# Antibody recognition of a Sphingomonas RES domain-containing protein

The target is a RES domain-containing protein from Sphingomonas. The site considered here consists mainly of a helix and its neighboring loops, and the binder is an antibody Fv with chains VH and VL.

Target sequence: MRLWRISDWLTLDGVGGLTVGGRWHHAGRPIVYAADSSALALLEVLVHQHRAVRPAPYQLLEVEAPDDLAITDWPAGQDQHDAPFTADWGDAFLRAATTPLARVPSVIAPASWNYLLNPLHPDAARVRIVQAARWPWDARLFGRG

Starting Fv: VH: QVQLQESGPGLVKPSETLSLTCTVSGFSIKENLIHWVRQAPGKGLEWLGVIQVTGKSDYNTPFTSRLTISVDTSKNQFSLKLSSVTAADTAVYYCARFQGIVLDHWGQGTLVTVSS VL: EIVLTQSPDFQSVTPKEKVTITCRASQSVSKVLHWYQQKPDQSPKLLIKYANYLESGIPSRFSGSGSGTDFTLTINSLEAEDAATYYCQQMYDEPYTFGQGTKLEIK

Modelled complex:
Amino acid sequence: MRLWRISDWLTLDGVGGLTVGGRWHHAGRPIVYAADSSALALLEVLVHQHRAVRPAPYQLLEVEAPDDLAITDWPAGQDQHDAPFTADWGDAFLRAATTPLARVPSVIAPASWNYLLNPLHPDAARVRIVQAARWPWDARLFGRG
Amino acid sequence: QVQLQESGPGLVKPSETLSLTCTVSGFSIKENLIHWVRQAPGKGLEWLGVIQVTGKSDYNTPFTSRLTISVDTSKNQFSLKLSSVTAADTAVYYCARFQGIVLDHWGQGTLVTVSS
Amino acid sequence: EIVLTQSPDFQSVTPKEKVTITCRASQSVSKVLHWYQQKPDQSPKLLIKYANYLESGIPSRFSGSGSGTDFTLTINSLEAEDAATYYCQQMYDEPYTFGQGTKLEIK
Repeated sequence: MRLWRISDWLTLDGVGGLTVGGRWHHAGRPIVYAADSSALALLEVLVHQHRAVRPAPYQLLEVEAPDDLAITDWPAGQDQHDAPFTADWGDAFLRAATTPLARVPSVIAPASWNYLLNPLHPDAARVRIVQAARWPWDARLFGRG
Repeated sequence: QVQLQESGPGLVKPSETLSLTCTVSGFSIKENLIHWVRQAPGKGLEWLGVIQVTGKSDYNTPFTSRLTISVDTSKNQFSLKLSSVTAADTAVYYCARFQGIVLDHWGQGTLVTVSS
Repeated sequence: EIVLTQSPDFQSVTPKEKVTITCRASQSVSKVLHWYQQKPDQSPKLLIKYANYLESGIPSRFSGSGSGTDFTLTINSLEAEDAATYYCQQMYDEPYTFGQGTKLEIK
């Protein structure tokens, strides 16, 4: 399957997760976030951008994850907006190291999925960047003033 | 339909190795792993360990020197060996499916008695 | 290692009563705590996952609550078939651990 990630780094080692937490993990473990579409990847970046500042071109990574990789699904009936629990759950996924990938709902876009890659799982080596390119931001996404 | 079935000897002599097999069906062992749990008669549940699809094992601390868990993906089989057994290892042994960070299906269990 | 302590160890109960079983963790397990029911001579059966989510096919008289270190299993209007031993389990961090169990008997 194809996944998309916006990053200045041409690597899937997830070392940023050691120092910066996210919705699905606390700081202290390597992790890679990737979206199920390039549009979702853009939305995930845009929700953290200062809209009055025009950012530099973004680097879009196209990532291949073989279809036979095992995936841990986010559990039914749990609230994906419960940020303390979502990060605790992601940490439990990383510690279990049972599967290389977890599939989690996007909290921004309904019926859309983000994937968590555990870089320390042995099968993570089968997930690779197949293309990387820089793209300009559409000017309509920034500023009215 | 998800099924797990433990099998092995009912009686093992002290100091020998007990050896168990868990045969699974109704799910792919590439996507789901098996955990081993035991229960001594009249006692509670004790987690033993798990093997990852890559062959890497995680064992509960008291068992790290005696326990070997293995997998044969071509046969949909998991195996457990516990060496140097004593009467304290008498228990019902279960295999259980790990899915979504929970043990959602359990086998029927098999009783292993350690006796002279 | 995370120790789970259940209370009570044993309770004799009358049908249709409300029953409450508690599970206390030695450190936070977030909501990654599950409840199992084990009837005599049977394997454990998943009852509630993630503290409060009923497994499919489990009667609505069962409910769970809690987060962090303190968790509760509640049976509203106990039925005779609920006579069993109940275990909590954490899967937040290895080694995964169970509570010592709570045995319910019918008066």

Residues are numbered sequentially along each chain, without an antibody numbering scheme. The target helix presents aromatic F85 and W89, small A92 and A96, and charged D88 and R95. A loop carrying Q78 and D82 precedes it, and another carrying T98 follows.

All structures and changes in binding described here are computed predictions, not measurements. Each variant is made from the best design so far, called the current lead, and compared with it. The starting Fv is the first lead, and the calculation cannot place it reliably on the target.

## CDR-L1 and the VH loops

VL K31T scores below the starting Fv. The substitution replaces a long, positively charged side chain in CDR-L1 with a short, neutral one, giving up both reach and the ability to form a salt bridge. Neither Fv has a dependable pose, so no particular contact accounts for the decline.

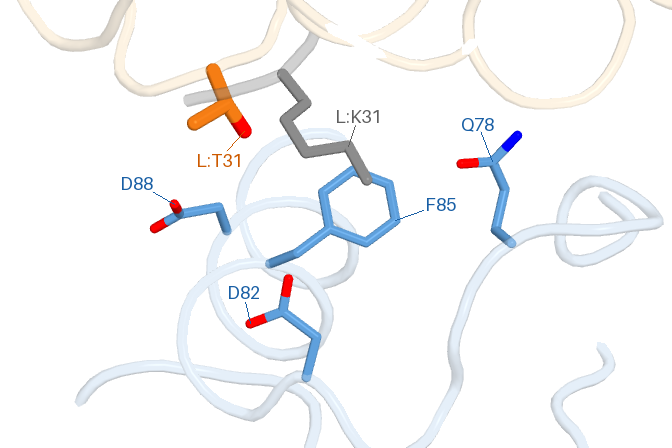
VL K31T is shown with the old side chain in gray, the new one in orange, and target Q78, D82, F85 and D88 in blue. The close-ups each come from a single predicted structure, whose polar contacts are dashed; the discussion ignores those that don't recur across predictions.

VH F98S, in CDR-H3, is disfavored by the calculation. Serine offers a small hydroxyl group where phenylalanine offers a broad nonpolar ring. Lost packing surface is a plausible cost, although the placement of the Fv is uncertain with either residue.

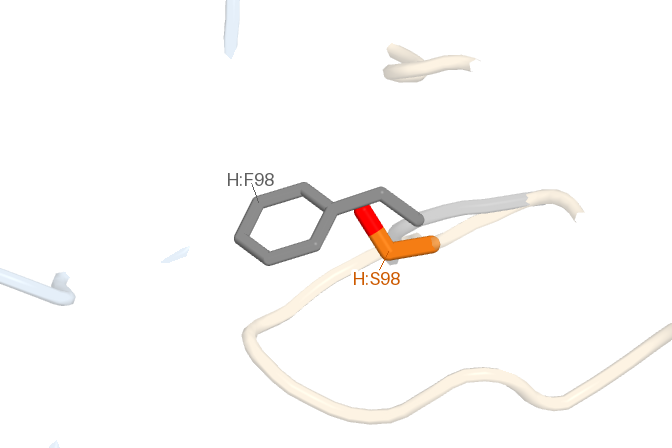
VH F98S is shown with the old binder laid onto the new pose and no target residue near enough to draw.

In CDR-H2, VH T54R scores below the current lead. Arginine adds length and positive charge at a position that holds a compact, neutral residue. With the binding geometry unresolved, the effects of size and charge cannot be separated.

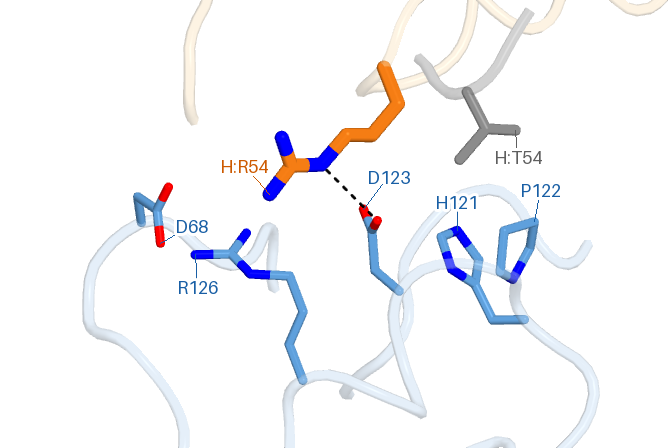
VH T54R appears with target D68, H121, P122, D123 and R126.

The calculation disfavors VL S30Q in CDR-L1. Both residues can form hydrogen bonds, but glutamine carries its polar group farther from the backbone on a more flexible chain. The shorter residue may fit better, though there are no trustworthy contacts to confirm this.

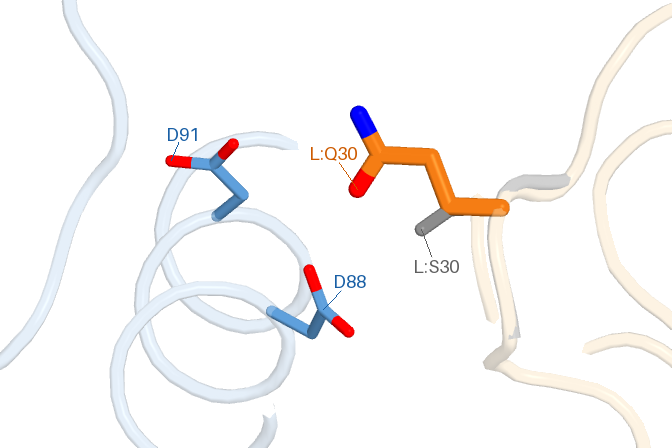
VL S30Q is shown with target D88 and D91, with the old binder laid onto the new pose.

VH Q52D scores below the current lead. This CDR-H2 substitution shortens the side chain and exchanges an amide, which both donates and accepts hydrogen bonds, for a charged group that only accepts them. The poses are too uncertain to show which difference matters.

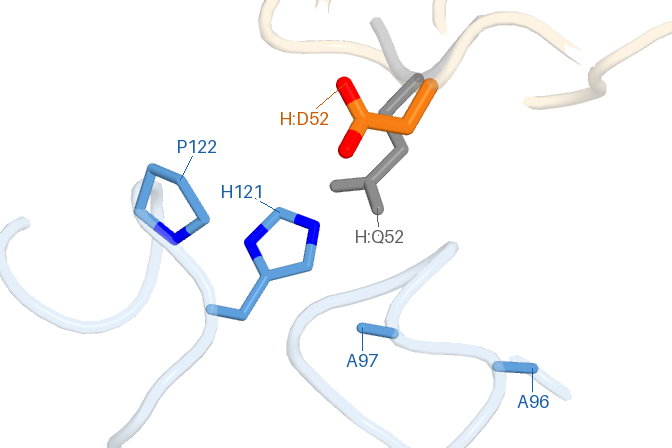
VH Q52D appears with target A96, A97, H121 and P122.

## The VL tyrosines and polar loop positions

VL Y50R, in CDR-L2, is disfavored. Arginine can donate hydrogen bonds as tyrosine does, but its flexible, charged side chain is an imperfect replacement for a rigid aromatic ring. This is a chemical inference only, since neither Fv settles convincingly on the target.

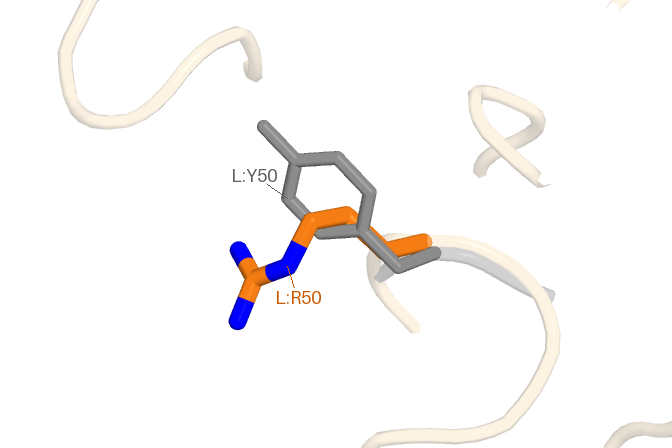
VL Y50R is shown with the old binder superposed on the new pose and no target residue within drawing range.

In CDR-L3, VL Y92S scores below the current lead. A hydroxyl group survives the substitution, while the ring that holds it away from the backbone is removed. The result suggests a use for the ring's surface or reach, without a reliable pose to identify its partner.

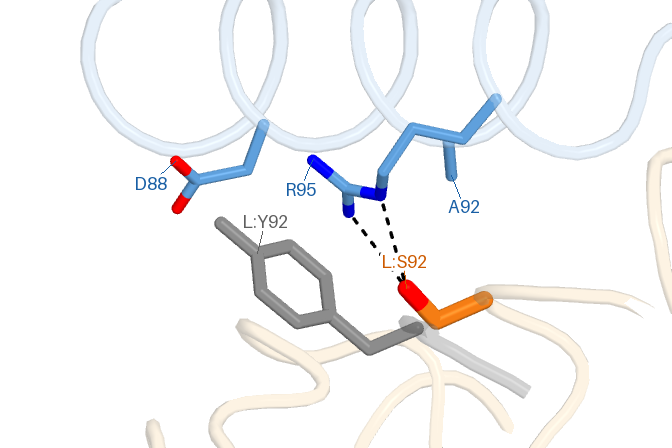
VL Y92S appears with target D88, A92 and R95.

VH T54D is disfavored by the calculation. Negative aspartate thus fares poorly at the same CDR-H2 position as positive arginine, which argues against a simple need for either charge. A small neutral residue may suit the loop, but the uncertain structures offer no explanation.

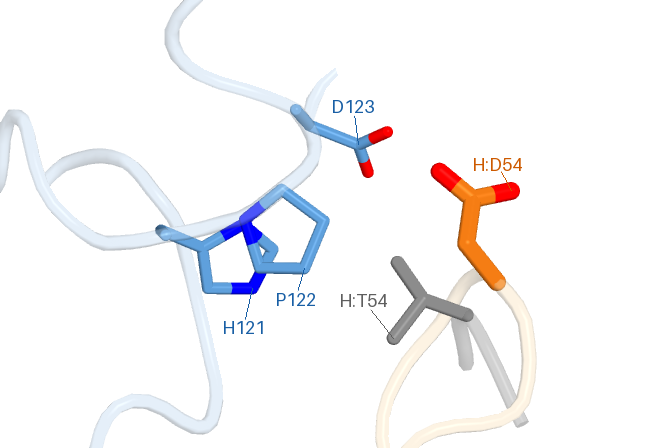
VH T54D is shown with target H121, P122 and D123.

VL K31H scores below the current lead. Histidine, like threonine, is shorter than lysine, and it is mostly uncharged at neutral pH. Both results fit a preference for length or positive charge here, although this variant also lacks a credible pose.

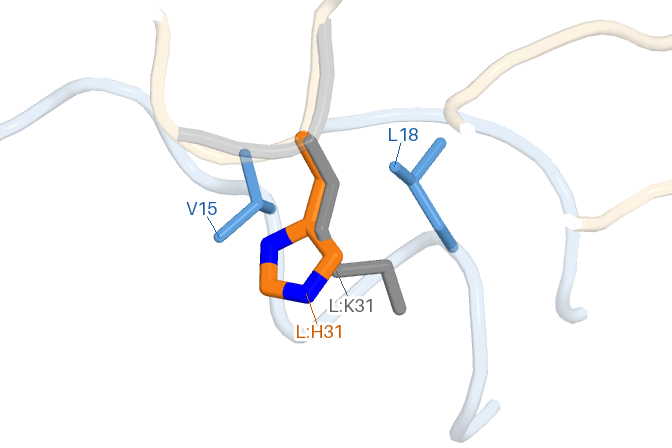
VL K31H appears with target V15 and L18, with the old binder laid onto the new pose.

The calculation disfavors VL S30H. An imidazole ring, like the glutamine tried earlier, takes more room than serine. Limited space would account for both outcomes, but the models are too uncertain to establish a clash.

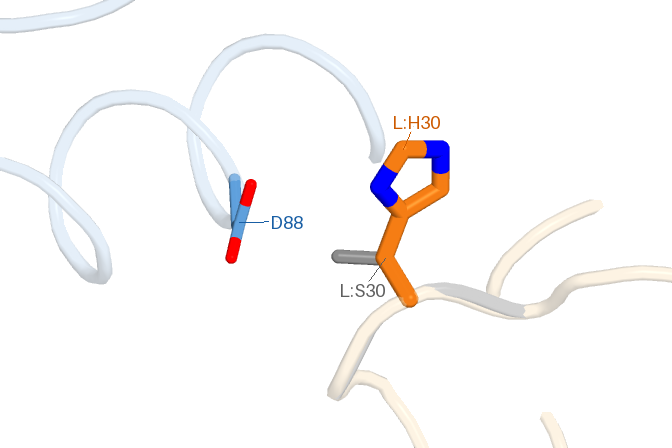
VL S30H is shown with target D88, with the old binder superposed on the new pose.

VL Y92A scores below the current lead. Small replacements are now disfavored whether polar or nonpolar, which points to the missing ring as their shared cost. Contacts again cannot be assigned, and the starting Fv remains the current lead.

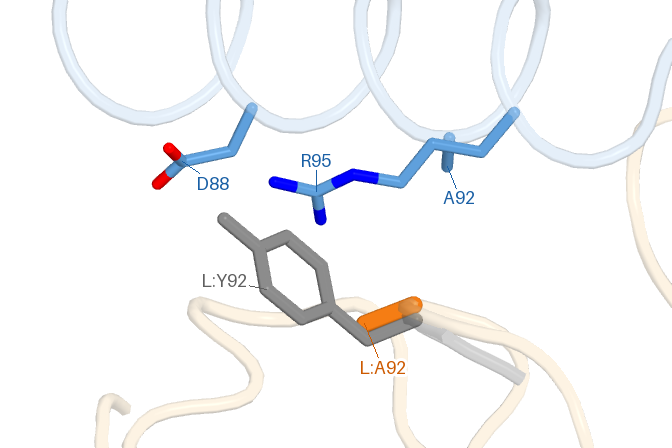
VL Y92A appears with target D88, A92 and R95.

## VL at the target helix and the preceding loop

VL V32I, in CDR-L1, scores far above the starting Fv and becomes the current lead. With valine the Fv has no reliable placement, whereas with isoleucine it adopts a defined pose in which this side chain grazes target F85, D88, W89 and A92.

Those residues lie along one face of the helix. Isoleucine keeps the branched, nonpolar character of valine and adds one carbon, which may improve the fit against this partly aromatic surface. Its own contacts are light for so large a predicted gain, so it may also help seat the surrounding loops.

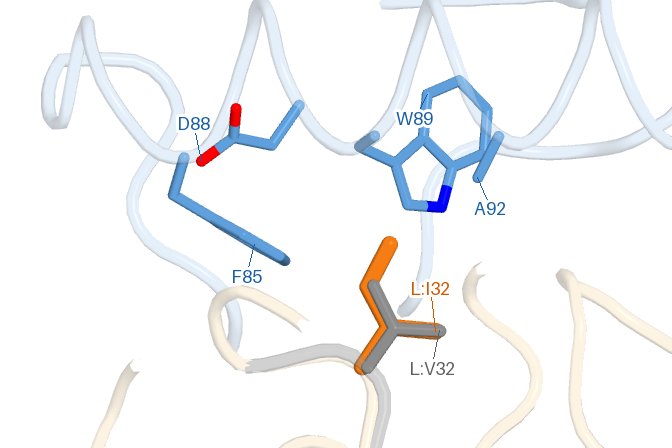
VL V32I is shown with target F85, D88, W89 and A92.

VL N52S, in CDR-L2, scores far below the current lead. Asparagine makes glancing contact with target Q78, while the shorter serine keeps no consistent contact with the target. The hydrogen bond from VL K31 to Q78 also disappears.

Asparagine therefore appears to support a small polar network around Q78, which would explain how a lightly engaged residue can matter so much. The current lead keeps VL N52.

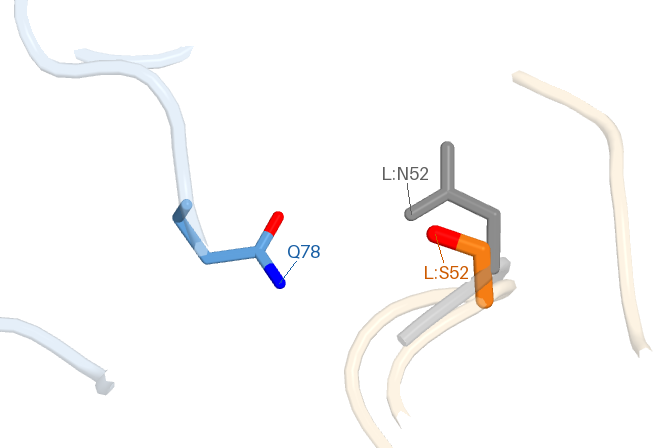
VL N52S appears with target Q78.

## VH at the target helix and the following loop

VH I101L, in CDR-H3, is favored by the calculation and joins VL V32I in the current lead. Isoleucine rests against target W89, A92 and F93, and leucine retains W89 and A92 while leaving F93.

The two side chains are isomers that differ in where they branch. Leucine may sit more comfortably on this nonpolar patch, but the contacts alone do not explain the gain.

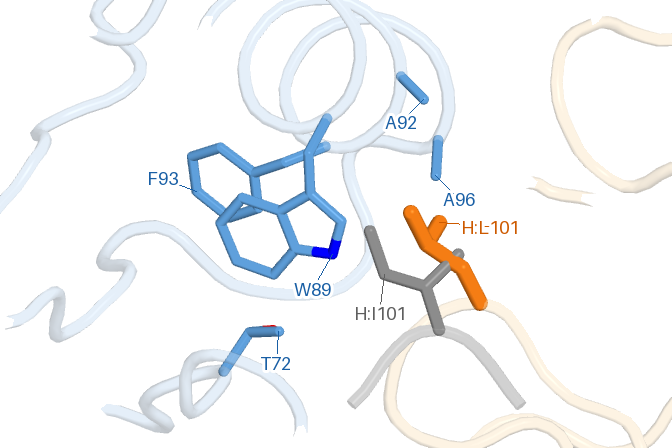
VH I101L is shown with target T72, W89, A92, F93 and A96.

VH L33S, in CDR-H1, scores above the current lead and is carried forward. Leucine lies against target T98, whereas serine only brushes it, and VH Q52 gains a hydrogen bond to that same threonine.

A reasonable inference is that removing nonpolar bulk lets the glutamine approach a polar partner. On this reading, the benefit comes through a neighboring loop even as the substituted residue loses contact.

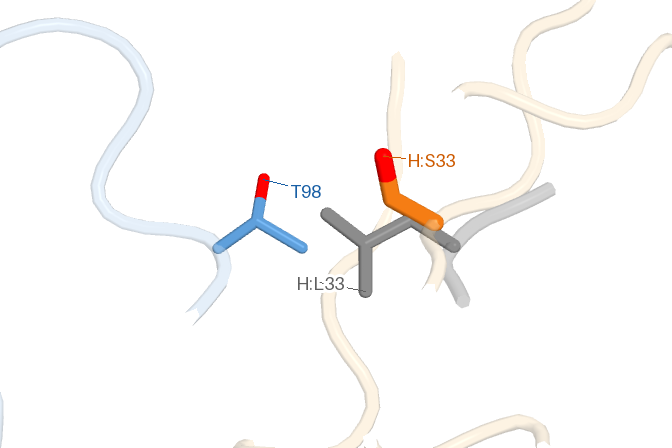
VH L33S appears with target T98.

## The interface as a whole

The highest-ranked design combines VL V32I, VH I101L and VH L33S. It scores far above the starting Fv, and its interface is predicted with confidence.

Final Fv: VH: QVQLQESGPGLVKPSETLSLTCTVSGFSIKENSIHWVRQAPGKGLEWLGVIQVTGKSDYNTPFTSRLTISVDTSKNQFSLKLSSVTAADTAVYYCARFQGLVLDHWGQGTLVTVSS VL: EIVLTQSPDFQSVTPKEKVTITCRASQSVSKILHWYQQKPDQSPKLLIKYANYLESGIPSRFSGSGSGTDFTLTINSLEAEDAATYYCQQMYDEPYTFGQGTKLEIK

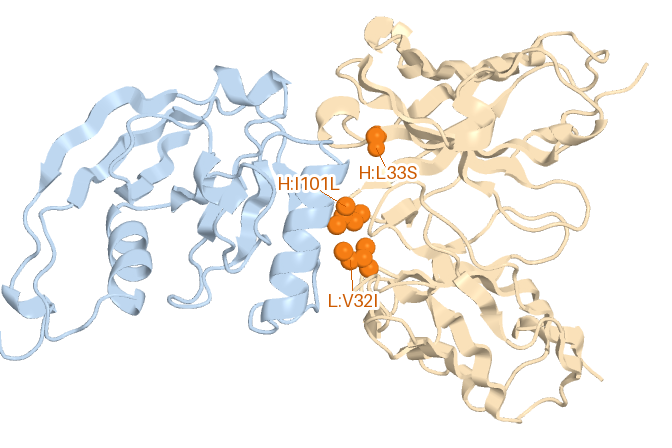
The whole final complex is shown with the target in pale blue, the binder in pale orange, and side chains that differ from the start as orange spheres.

Along the target helix, the predictions favor nonpolar and aromatic side chains of the appropriate shape. VH L101 covers target W89 and A92, and VH F98 meets A96. VL Y50 lies against target P75, Q78, F85 and W89 and hydrogen-bonds to W89. VL Y92 rests on target D88 and R95, with a backbone hydrogen bond to R95. At VL 32, isoleucine is strongly preferred to valine despite its light contact.

The target's charged and polar groups call for complementary partners. In the final model, VL K31 forms a salt bridge with target D82 and lies against F85, while VL D93 pairs with target R95. VL K31 and VL N52 both hydrogen-bond to target Q78, and the small VL S30 bonds to target D88. VH Q52 bonds to target T98 and the backbone of A96. VH E31 against target A70 and VL Y53 against target A76 and G77 extend the footprint, although these positions, like VL D93, are untested by substitution.

The predictions argue against removing the rings at VH 98, VL 50 and VL 92, shortening VL K31 or VL N52, enlarging VL S30, or introducing charge at VH 52 or VH 54. Except for VL N52, these cautions come from comparisons without reliable poses, so their structural basis is inferred from the final model. Overall, the calculation favors a close nonpolar fit along the helix, an intact polar network around target Q78 and D82, and a small residue such as serine at VH 33 beside target T98.